The target was endoribonuclease YbeY from Bradymonadales, a member of a bacterial family involved in ribosomal RNA maturation. The binding site spanned the edge of a β-sheet and its neighbouring helices and loops.

Target sequence: MSTEITTQGTAEQHPRAKALIQTIAKRAASHFRALGLADPELSVVLCDNDTIHAINKEWRGEDKPTDVLSFPLHEFEEPGVFDPMLTAFDGEDGPGLSLGDIIISLEYAEGLLETREHHRRVAQELGVAPESLAWSFDDEVHFLLIHGILHLVGHDHMEVDEEEAMKAEERRLWEHAAAETQGDN

Starting minibinder, 67 residues: RPRRRAAAELYRIAFLIAKRQARAEGVGRPTLSPFLAALRAYLEANPDSAELYREGAEEYIGNYDDR

Computed backbone of the complex, before any changes:
Amino acid sequence: MSTEITTQGTAEQHPRAKALIQTIAKRAASHFRALGLADPELSVVLCDNDTIHAINKEWRGEDKPTDVLSFPLHEFEEPGVFDPMLTAFDGEDGPGLSLGDIIISLEYAEGLLETREHHRRVAQELGVAPESLAWSFDDEVHFLLIHGILHLVGHDHMEVDEEEAMKAEERRLWEHAAAETQGDN
Amino acid sequence: RPRRRAAAELYRIAFLIAKRQARAEGVGRPTLSPFLAALRAYLEANPDSAELYREGAEEYIGNYDDR
């Protein structure tokens, strides 16, 4: 059971795709540990704007590309409160330990890096000064992965208090993964 | 919340259909494209379910862009 990462569209030839497949798997494992999840399955699709646009239009009714889409397989009474008995009760045909699917547009993520407004928003969320934030393309993709995983475990940002809680979890998972990679030096 | 729950249940139904099909073909977890094709086919065959899905899909399917 593991994180399966695939590519579609121009992401198949993206210069960072091979490296991202490896680092996404490692980061997902770190996030699962930080969330107290015992080796769930996850599907991640890296794609382009045309691919994610079509999915966004058909399934969310939004006629535009976006950065990430997430399709949860489990309902949660509280965000991050996963009941392991749900997988046992569903039987062999149920979703089991699969959290769902995350779709990330590498093309959209590249566009976000070009704006100072986005850079400032990321810095604010991480609690650092914008001029001290070093934010790479790979960092953007890894941050979108966190956002997608939190949706799969029942977080949302439709209400102000939900948004604040989700941002706090995004920062916590980001910092947890950073600490783990520092230990690998 | 009721609309989000209805969309999630329909997504689970499609996952179960696609999983059974993948297992019969000797494959593990279905990939996203055949899975979404199964969801589309189910909703086309079940118009009452399609209406329930459309009511909840925006809340159910998350994204980051609007932050």
């Amino acid at each position: 059971m593991s994180t399966e990462i695939t590519t579609q569209g121009t992401a198949e030839q993206h210069p960072r795709a091979k490296a991202l497949i490896q680092t996404i798997a490692k980061r997902a494992a770190s996030h699962f540990r930080a969330l107290g999840l015992a080796d769930p399955e996850l599907s991640v699709v890296l794609c382009d704007n045309d691919t994610i646009h079509a999915i966004n239009k058909e399934w969310r009714g939004e006629d535009k590309p976006t950065d990430v889409l997430s399709f949860p397989l489990h309902e949660f009474e509280e965000p991050g409160v996963f009941d392991p008995m749900l997988t046992a009760f569903d039987g062999e045909d149920g979703p089991g330990l699969s959290l769902g699917d995350i779709i990330i547009s590498l093309e959209y993520a590249e566009g976000l890096l070009e704006t100072r407004e986005h850079h400032r928003r990321v810095a604010q969320e991480l609690g650092v000064a914008p001029e001290s934030l070093a934010w790479s393309f790979d960092d953007e993709v890894h941050f979108l992965l966190i956002h997608g995983i939190l949706h799969l475990v029942g977080h949302d940002h439709m209400e102000v208090d939900e948004e604040e809680a989700m941002k706090a979890e995004e920062r916590r998972l980001w910092e947890h993964a950073a600490a783990e990679t520092q230990g690998d030096n | 919340r009721p609309r989000r729950r209805a969309a999630a249940e329909l997504y689970r139904i499609a996952f179960l259909i696609a999983k059974r099909q993948a297992r019969a073909e000797g494959v593990g977890r279905p990939t996203l494209s055949p899975f979404l094709a199964a969801l589309r086919a189910y909703l086309e065959a079940n118009p009452d379910s399609a209406e329930l899905y459309r009511e909840g899909a925006e809340e159910y399917i998350g994204n980051y862009d609007d932050r």

All structures and binding outcomes described here were computed, not measured. Each step mutated the baseline, the best binder up to that point, and was compared with it.

## Step 1: positions 36 and 67

Mutating leucine 36 to valine and arginine 67 to threonine likely made the binder looser. Leu36, in the second helix, had rested against target Ile55, Trp59 and Phe71, while the terminal Arg67 lay near the like-charged target Lys167. The shorter valine may have covered that hydrophobic patch less well, but the variant could not be placed reliably and neither mutation was tested alone.

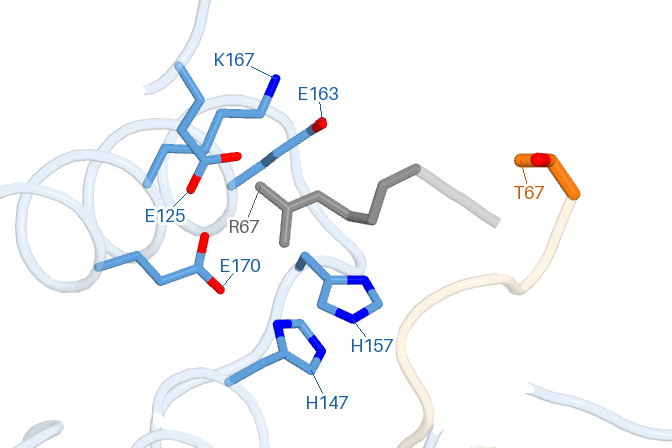
Arginine 67 to threonine, overlaid on the earlier pose near target Glu163 and Lys167, with the old side chain gray, the new orange and target residues blue. Dashes in these pictures mark polar contacts in a single prediction; the text follows the consensus of the predictions, so the two can differ.

## Step 2: position 65

With aspartate 65 changed to arginine, the predicted interface became neither stronger nor weaker. Asp65, in the C-terminal loop, had hydrogen-bonded to target Tyr108 and, through its backbone, to target Asp67. Arginine instead lay against Asp67 but approached target Arg121, perhaps exchanging one unfavourable charge pairing for another.

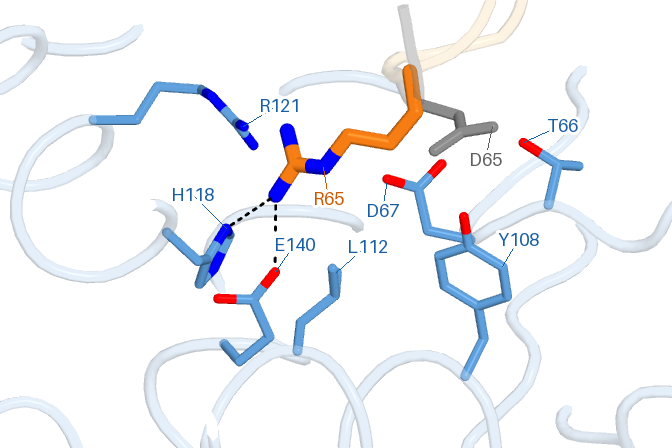
Aspartate 65 to arginine, with target Asp67, Tyr108 and Arg121.

## Step 3: positions 29 and 64

With arginine 29 mutated to tyrosine and tyrosine 64 to glutamate, modelled binding appeared unaffected. Of these loop residues, Arg29 had only grazed the target, whereas Tyr64 contacted target Asp67, Phe143, Leu144 and His147. The variant's placement was uncertain, leaving its tolerance of the lost ring unexplained.

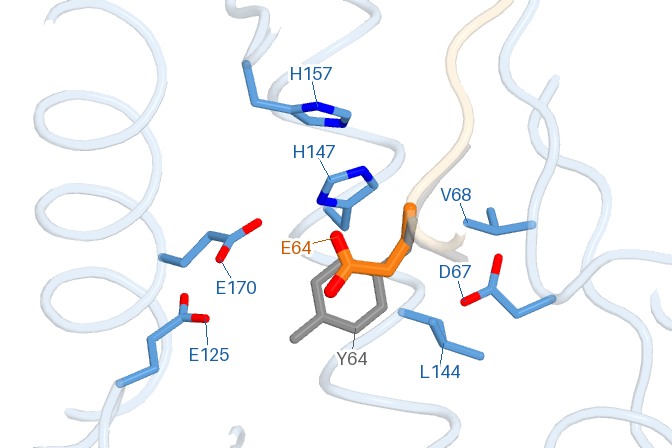
Tyrosine 64 to glutamate, with target Asp67, Leu144 and His147.

## Step 4: positions 60 and 63

After mutation of tyrosine 60 to phenylalanine and asparagine 63 to aspartate, the binder was predicted to hold about as tightly as the baseline. Phe60, in the third helix, still touched target Pro72 but lacked the hydroxyl to bond with its backbone. Binder Asp63 gained a salt bridge to target Arg60, possibly offsetting that loss.

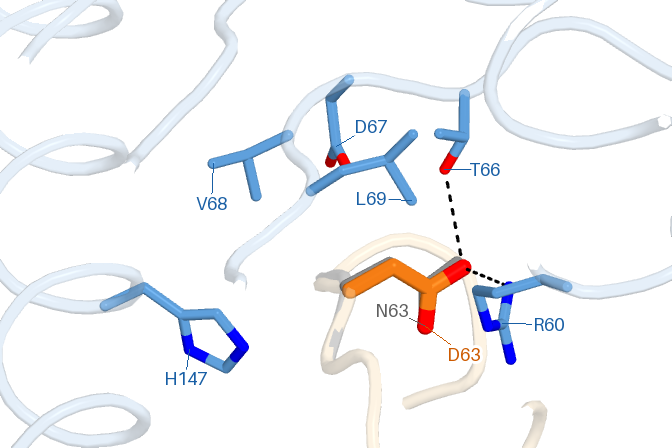
Asparagine 63 to aspartate, with target Arg60, Thr66 and His147.

## Step 5: position 12

Changing arginine 12 to tryptophan left the computed grip much as it was. Arg12, in the first helix, had paired with target Asp90 and touched target Pro95. Tryptophan cannot form that salt bridge, and no dependable structure showed whether anything replaced it.

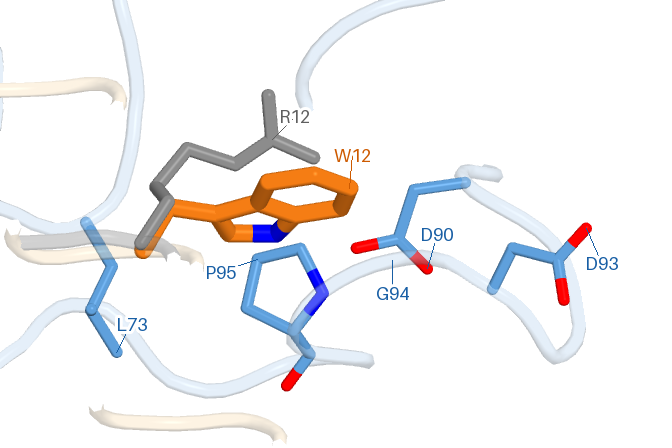
Arginine 12 to tryptophan, with target Asp90 and Pro95.

## Step 6: positions 19 and 60

Mutating lysine 19 to arginine and tyrosine 60 to phenylalanine likely made the binder neither tighter nor looser. Arg19, in the first helix, preserved the positive charge and the hydrogen bonds to the backbone of target Glu92 and Gly94. Binder Phe60 kept its ring against target Phe71 and Pro72, suggesting that the hydroxyl was dispensable.

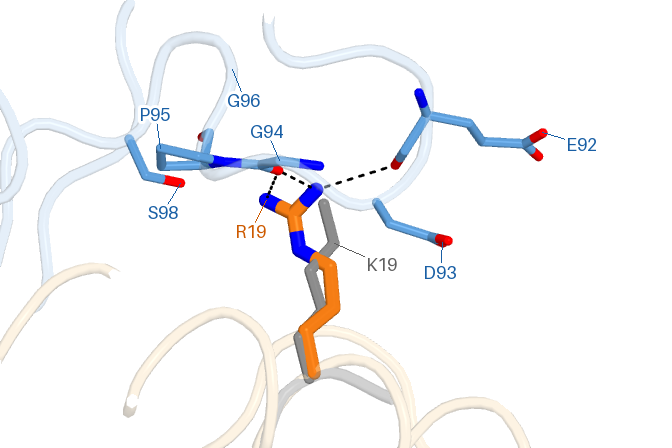
Lysine 19 to arginine, with target Glu92, Asp93 and Gly94.

## Step 7: positions 32 and 53

On mutation of leucine 32 to phenylalanine and tyrosine 53 to tryptophan, the predicted interface became much stronger. Phe32, in the second helix, retained contacts with target Val45, Asp101 and Ile103 and also reached Phe71. Binder Trp53, in the third helix, stayed against target Trp59 and added a hydrogen bond to its backbone. Elsewhere, binder Arg29 gained a salt bridge to target Glu41. The larger side chains plausibly fitted the hydrophobic surface more closely, although their contributions were not separated. This variant replaced the starting design as the baseline.

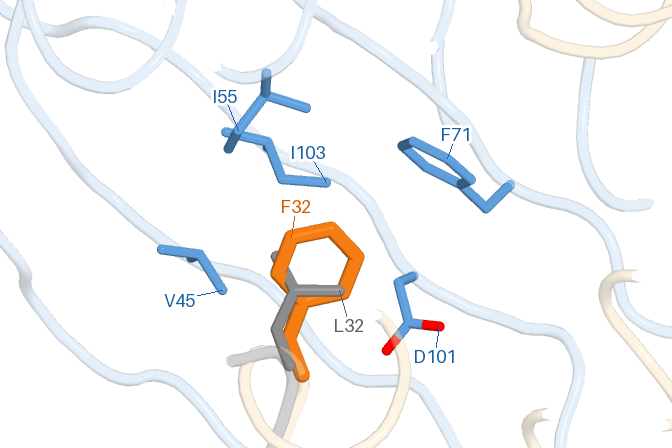
Leucine 32 to phenylalanine, with target Val45, Phe71 and Ile103.

## Step 8: position 39

With leucine 39 mutated to alanine, modelled binding appeared greatly diminished. This second-helix position still touched target Trp59, but a methyl group presumably covered much less of the indole ring. Binder Glu58 and Asn63 also lost interactions with target Arg60.

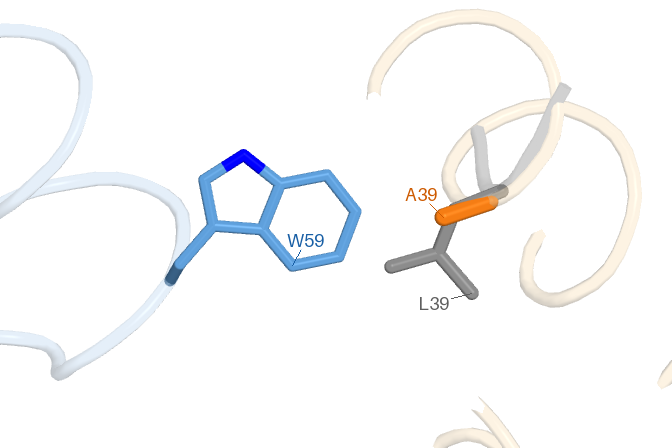
Leucine 39 to alanine, with target Trp59.

## Step 9: positions 60 and 62

After mutation of tyrosine 60 to glutamine and glycine 62 to asparagine, the binder was predicted to hold far more loosely than the baseline. Gln60 kept the hydrogen bond to target Pro72 but lost contact with target Phe71. Binder Asn62 preserved the backbone pairing with target Ser70 and newly touched target His151. A polar residue at 60 may have suited the nonpolar surface poorly, or the loop may have needed glycine's small size and flexibility.

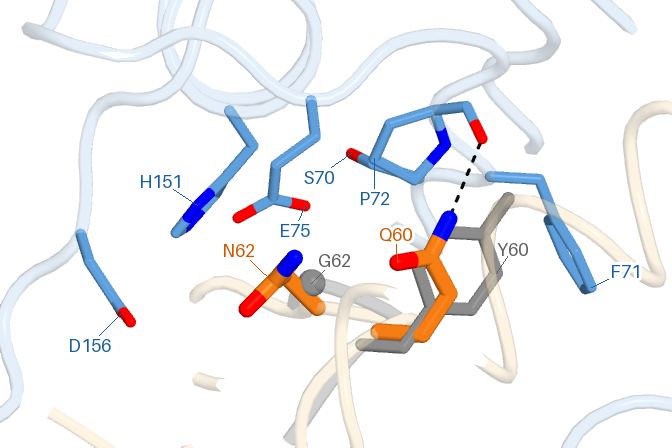
Tyrosine 60 to glutamine and glycine 62 to asparagine, with target Ser70, Phe71, Pro72 and His151.

## Step 10: position 15

Changing phenylalanine 15 to tyrosine kept the computed grip about the same. The first-helix ring had touched target Leu73, Pro95 and Ser98. Tyrosine retained only the Leu73 contact, suggesting that the other two contributed little.

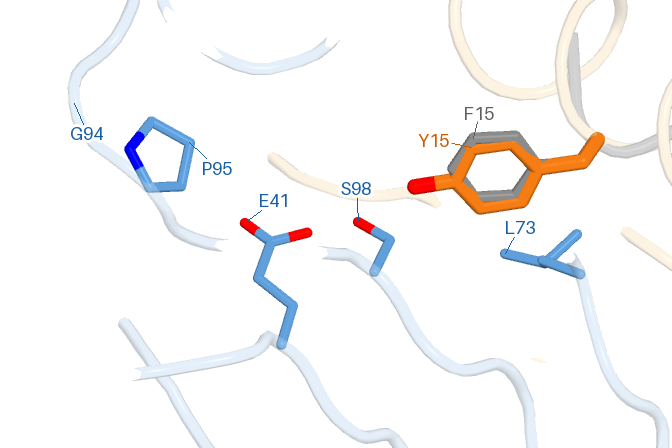
Phenylalanine 15 to tyrosine, with target Leu73, Pro95 and Ser98.

## Step 11: position 32

Mutating phenylalanine 32 to isoleucine was expected to make the binder neither tighter nor looser. Isoleucine lost target Val45 but kept Phe71, Asp101 and Ile103. An aromatic ring thus seemed unnecessary, perhaps because isoleucine, unlike the original leucine, also reached target Phe71.

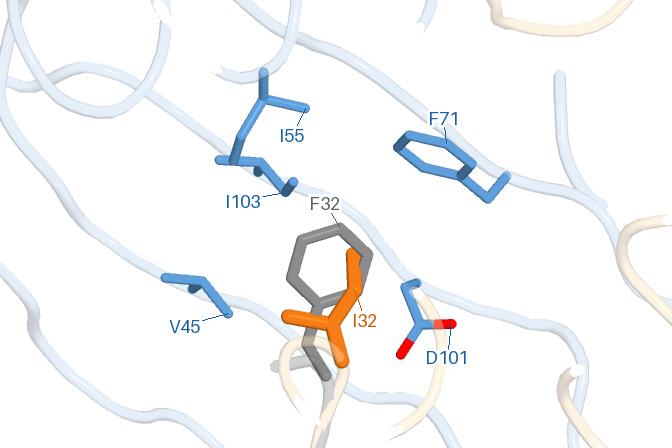
Phenylalanine 32 to isoleucine, with target Val45, Phe71 and Ile103.

## Step 12: positions 23 and 63

With arginine 23 changed to proline and asparagine 63 to histidine, the predicted interface became neither stronger nor weaker. Pro23, in the first helix, gave up salt bridges to target Glu92 and Asp93. Binder His63 lost side-chain hydrogen bonds to target Arg60 and Thr66, but leaned on Arg60 and added a backbone bond to target His151. The lost interactions were probably minor or compensated.

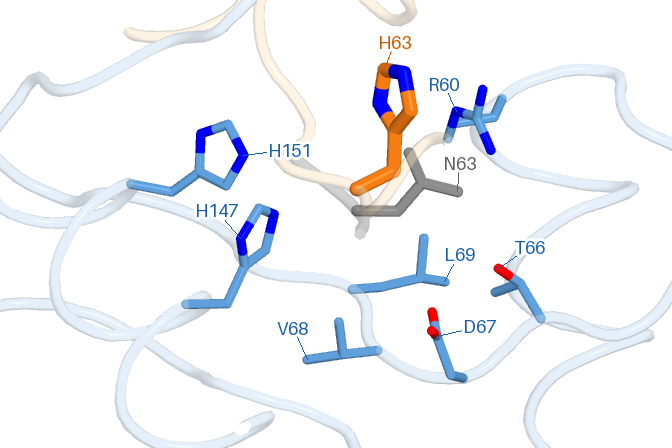
Asparagine 63 to histidine, with target Arg60, Thr66 and His151.

## Step 13: positions 60 and 65

With tyrosine 60 mutated to leucine and aspartate 65 to leucine, modelled binding appeared unaffected. Leu60 kept only the packing against target Pro72, so losing target Phe71 was unlikely to explain step 9 by itself. Binder Leu65 gave up a hydrogen bond to target Tyr108 but removed a negative charge beside target Asp67, possibly an even trade.

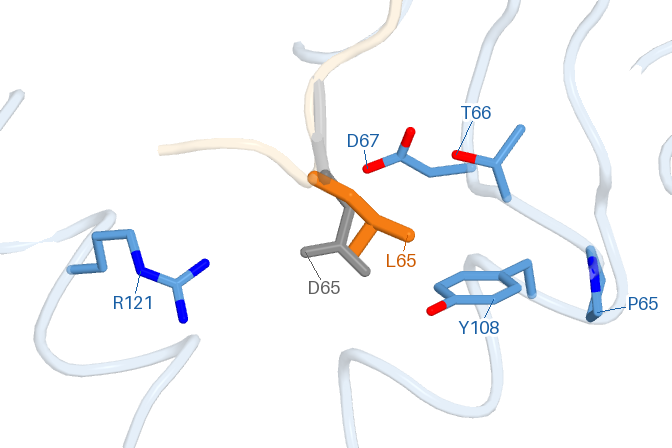
Aspartate 65 to leucine, with target Asp67 and Tyr108.

## Step 14: position 65

After mutation of aspartate 65 to serine, the binder was predicted to hold about as tightly as the baseline. The small, neutral side chain left target Tyr108 and hydrogen-bonded to target Thr66 and Asp67, apparently replacing one set of polar contacts with a comparable one.

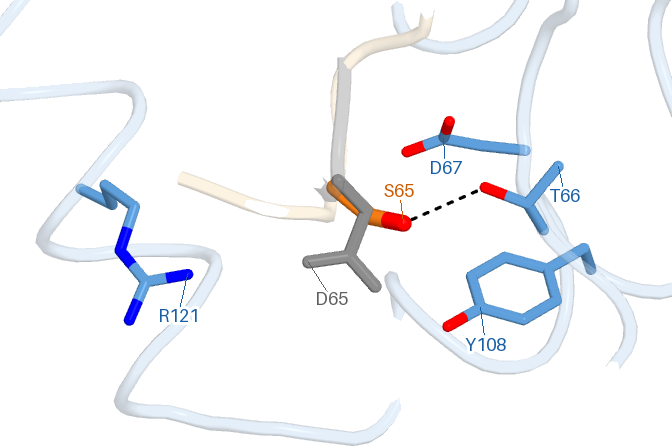
Aspartate 65 to serine, with target Thr66, Asp67 and Tyr108.

## Step 15: positions 8 and 65

Changing alanine 8 to leucine and aspartate 65 to arginine greatly tightened the computed grip. Ala8, in the first helix, had touched only target Glu75, whereas leucine also reached Leu73 and His74. Binder residue 65 moved away from target Asp67 and formed salt bridges with target Glu125, Glu163 and Glu170, despite the nearby Lys167. This acidic cluster suited arginine, but the same mutation had sat elsewhere and brought no gain on the earlier baseline in step 2. The benefit could therefore have come from Leu8, the relocated arginine or both. The two mutations were carried forward.

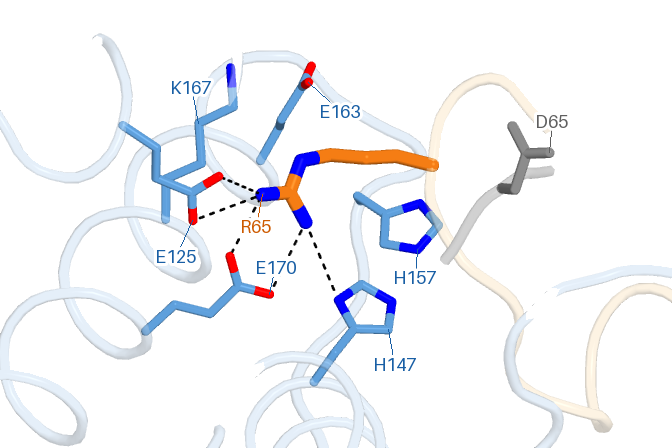
Aspartate 65 to arginine, with the old binder overlaid on the new pose near target Glu125, Glu163 and Glu170.

## Step 16: position 15

Mutating phenylalanine 15 to tyrosine on this baseline likely made the binder neither tighter nor looser. The ring kept target Leu73 and lost Gly94, Pro95 and Ser98, much as in step 10. Binder Arg65 also lost its salt bridge to target Glu163, suggesting that this single pairing was not essential.

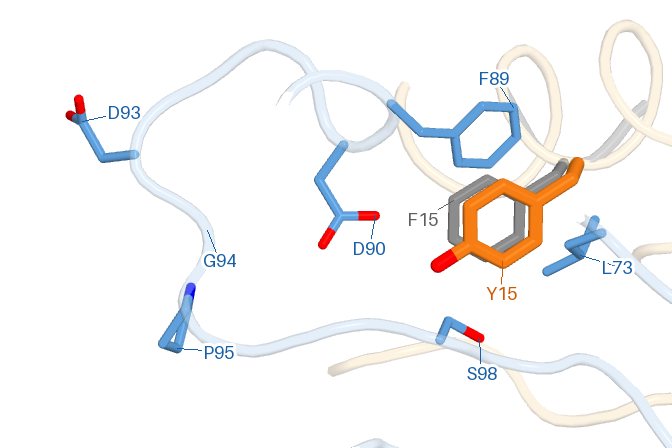
Phenylalanine 15 to tyrosine, with target Leu73, Gly94 and Pro95.

## Step 17: positions 11 and 23

On mutation of tyrosine 11 to lysine and arginine 23 to tyrosine, the predicted interface became much weaker. Tyr11, in the first helix, had lain against target Phe71 and Leu73 and hydrogen-bonded to Asp101, while binder Arg23 paired with target Asp93. Because position 23 had tolerated proline, losing the Tyr11 ring was the likelier cause, although the variant yielded no reliable structure to support this.

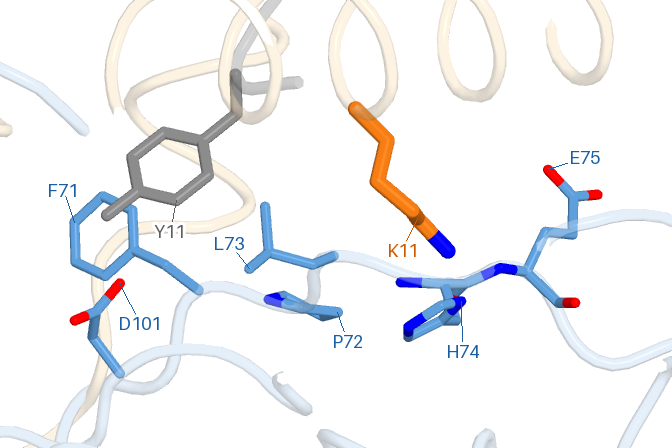
Tyrosine 11 to lysine, overlaid on the earlier pose near target Phe71, Leu73 and Asp101.

## Step 18: position 35

With phenylalanine 35 mutated to lysine, modelled binding appeared enhanced. The second-helix phenylalanine had rested against target Asp101, and lysine formed a salt bridge there, plausibly a better match for a carboxylate. Binder Leu36 also gained contact with target Phe71, and the backbone of binder Ile61 bonded to target Arg60. The mutation was retained.

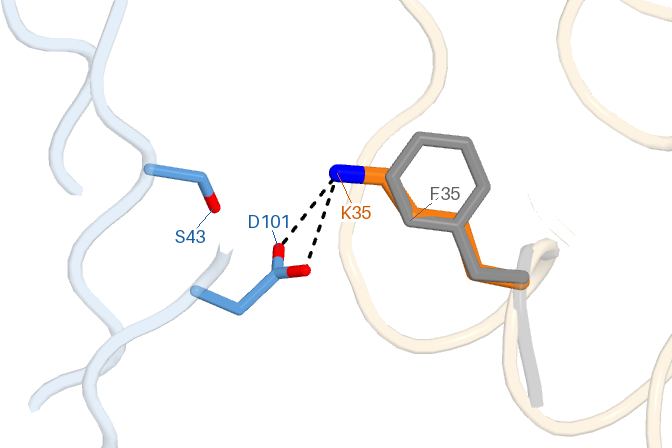
Phenylalanine 35 to lysine, with target Ser43 and Asp101.

## Final design and target preferences

The best design was that of step 18, which carried Leu8, Phe32, Lys35, Trp53 and Arg65. Its interface was modelled with confidence, and it was predicted to bind far better than the starting design.

Final sequence: RPRRRAALELYRIAFLIAKRQARAEGVGRPTFSPKLAALRAYLEANPDSAELWREGAEEYIGNYRDR

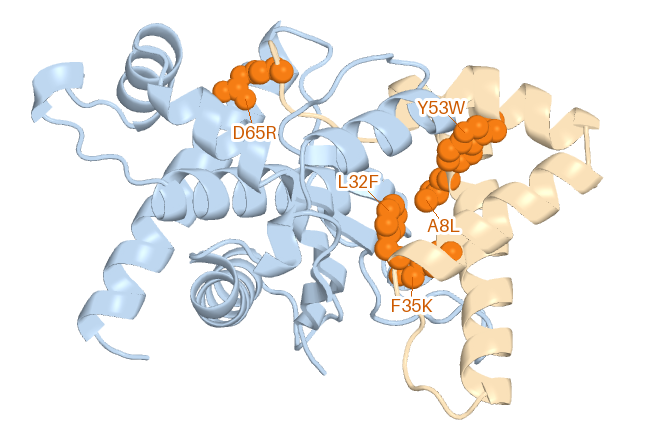
The final complex, with the target pale blue, the binder pale orange and side chains that differ from the start as orange spheres.

The predictions favoured substantial hydrophobic side chains over target Trp59, Phe71 and Leu73. On the binder, these were Leu36, Leu39 and Trp53 around the tryptophan, Tyr11 and either phenylalanine or isoleucine at 32 against the phenylalanine, and Leu8 beside the leucine. Binder Ile61, never varied, touched both aromatic residues, while Gly62 paired with the backbone of target Ser70. Positive charge was favoured opposite acidic groups, most clearly lysine at 35 facing target Asp101 and possibly arginine at 65 near target Glu163.

Binder positions 15, 19, 23 and 63 tolerated the substitutions in otherwise neutral variants, and position 60 accepted phenylalanine or leucine. The clearest change to avoid was shortening Leu39 to alanine. The predictions also disfavoured variants with valine at 36, lysine at 11, or glutamine at 60 with asparagine at 62, although each of these was seen only in a double mutant.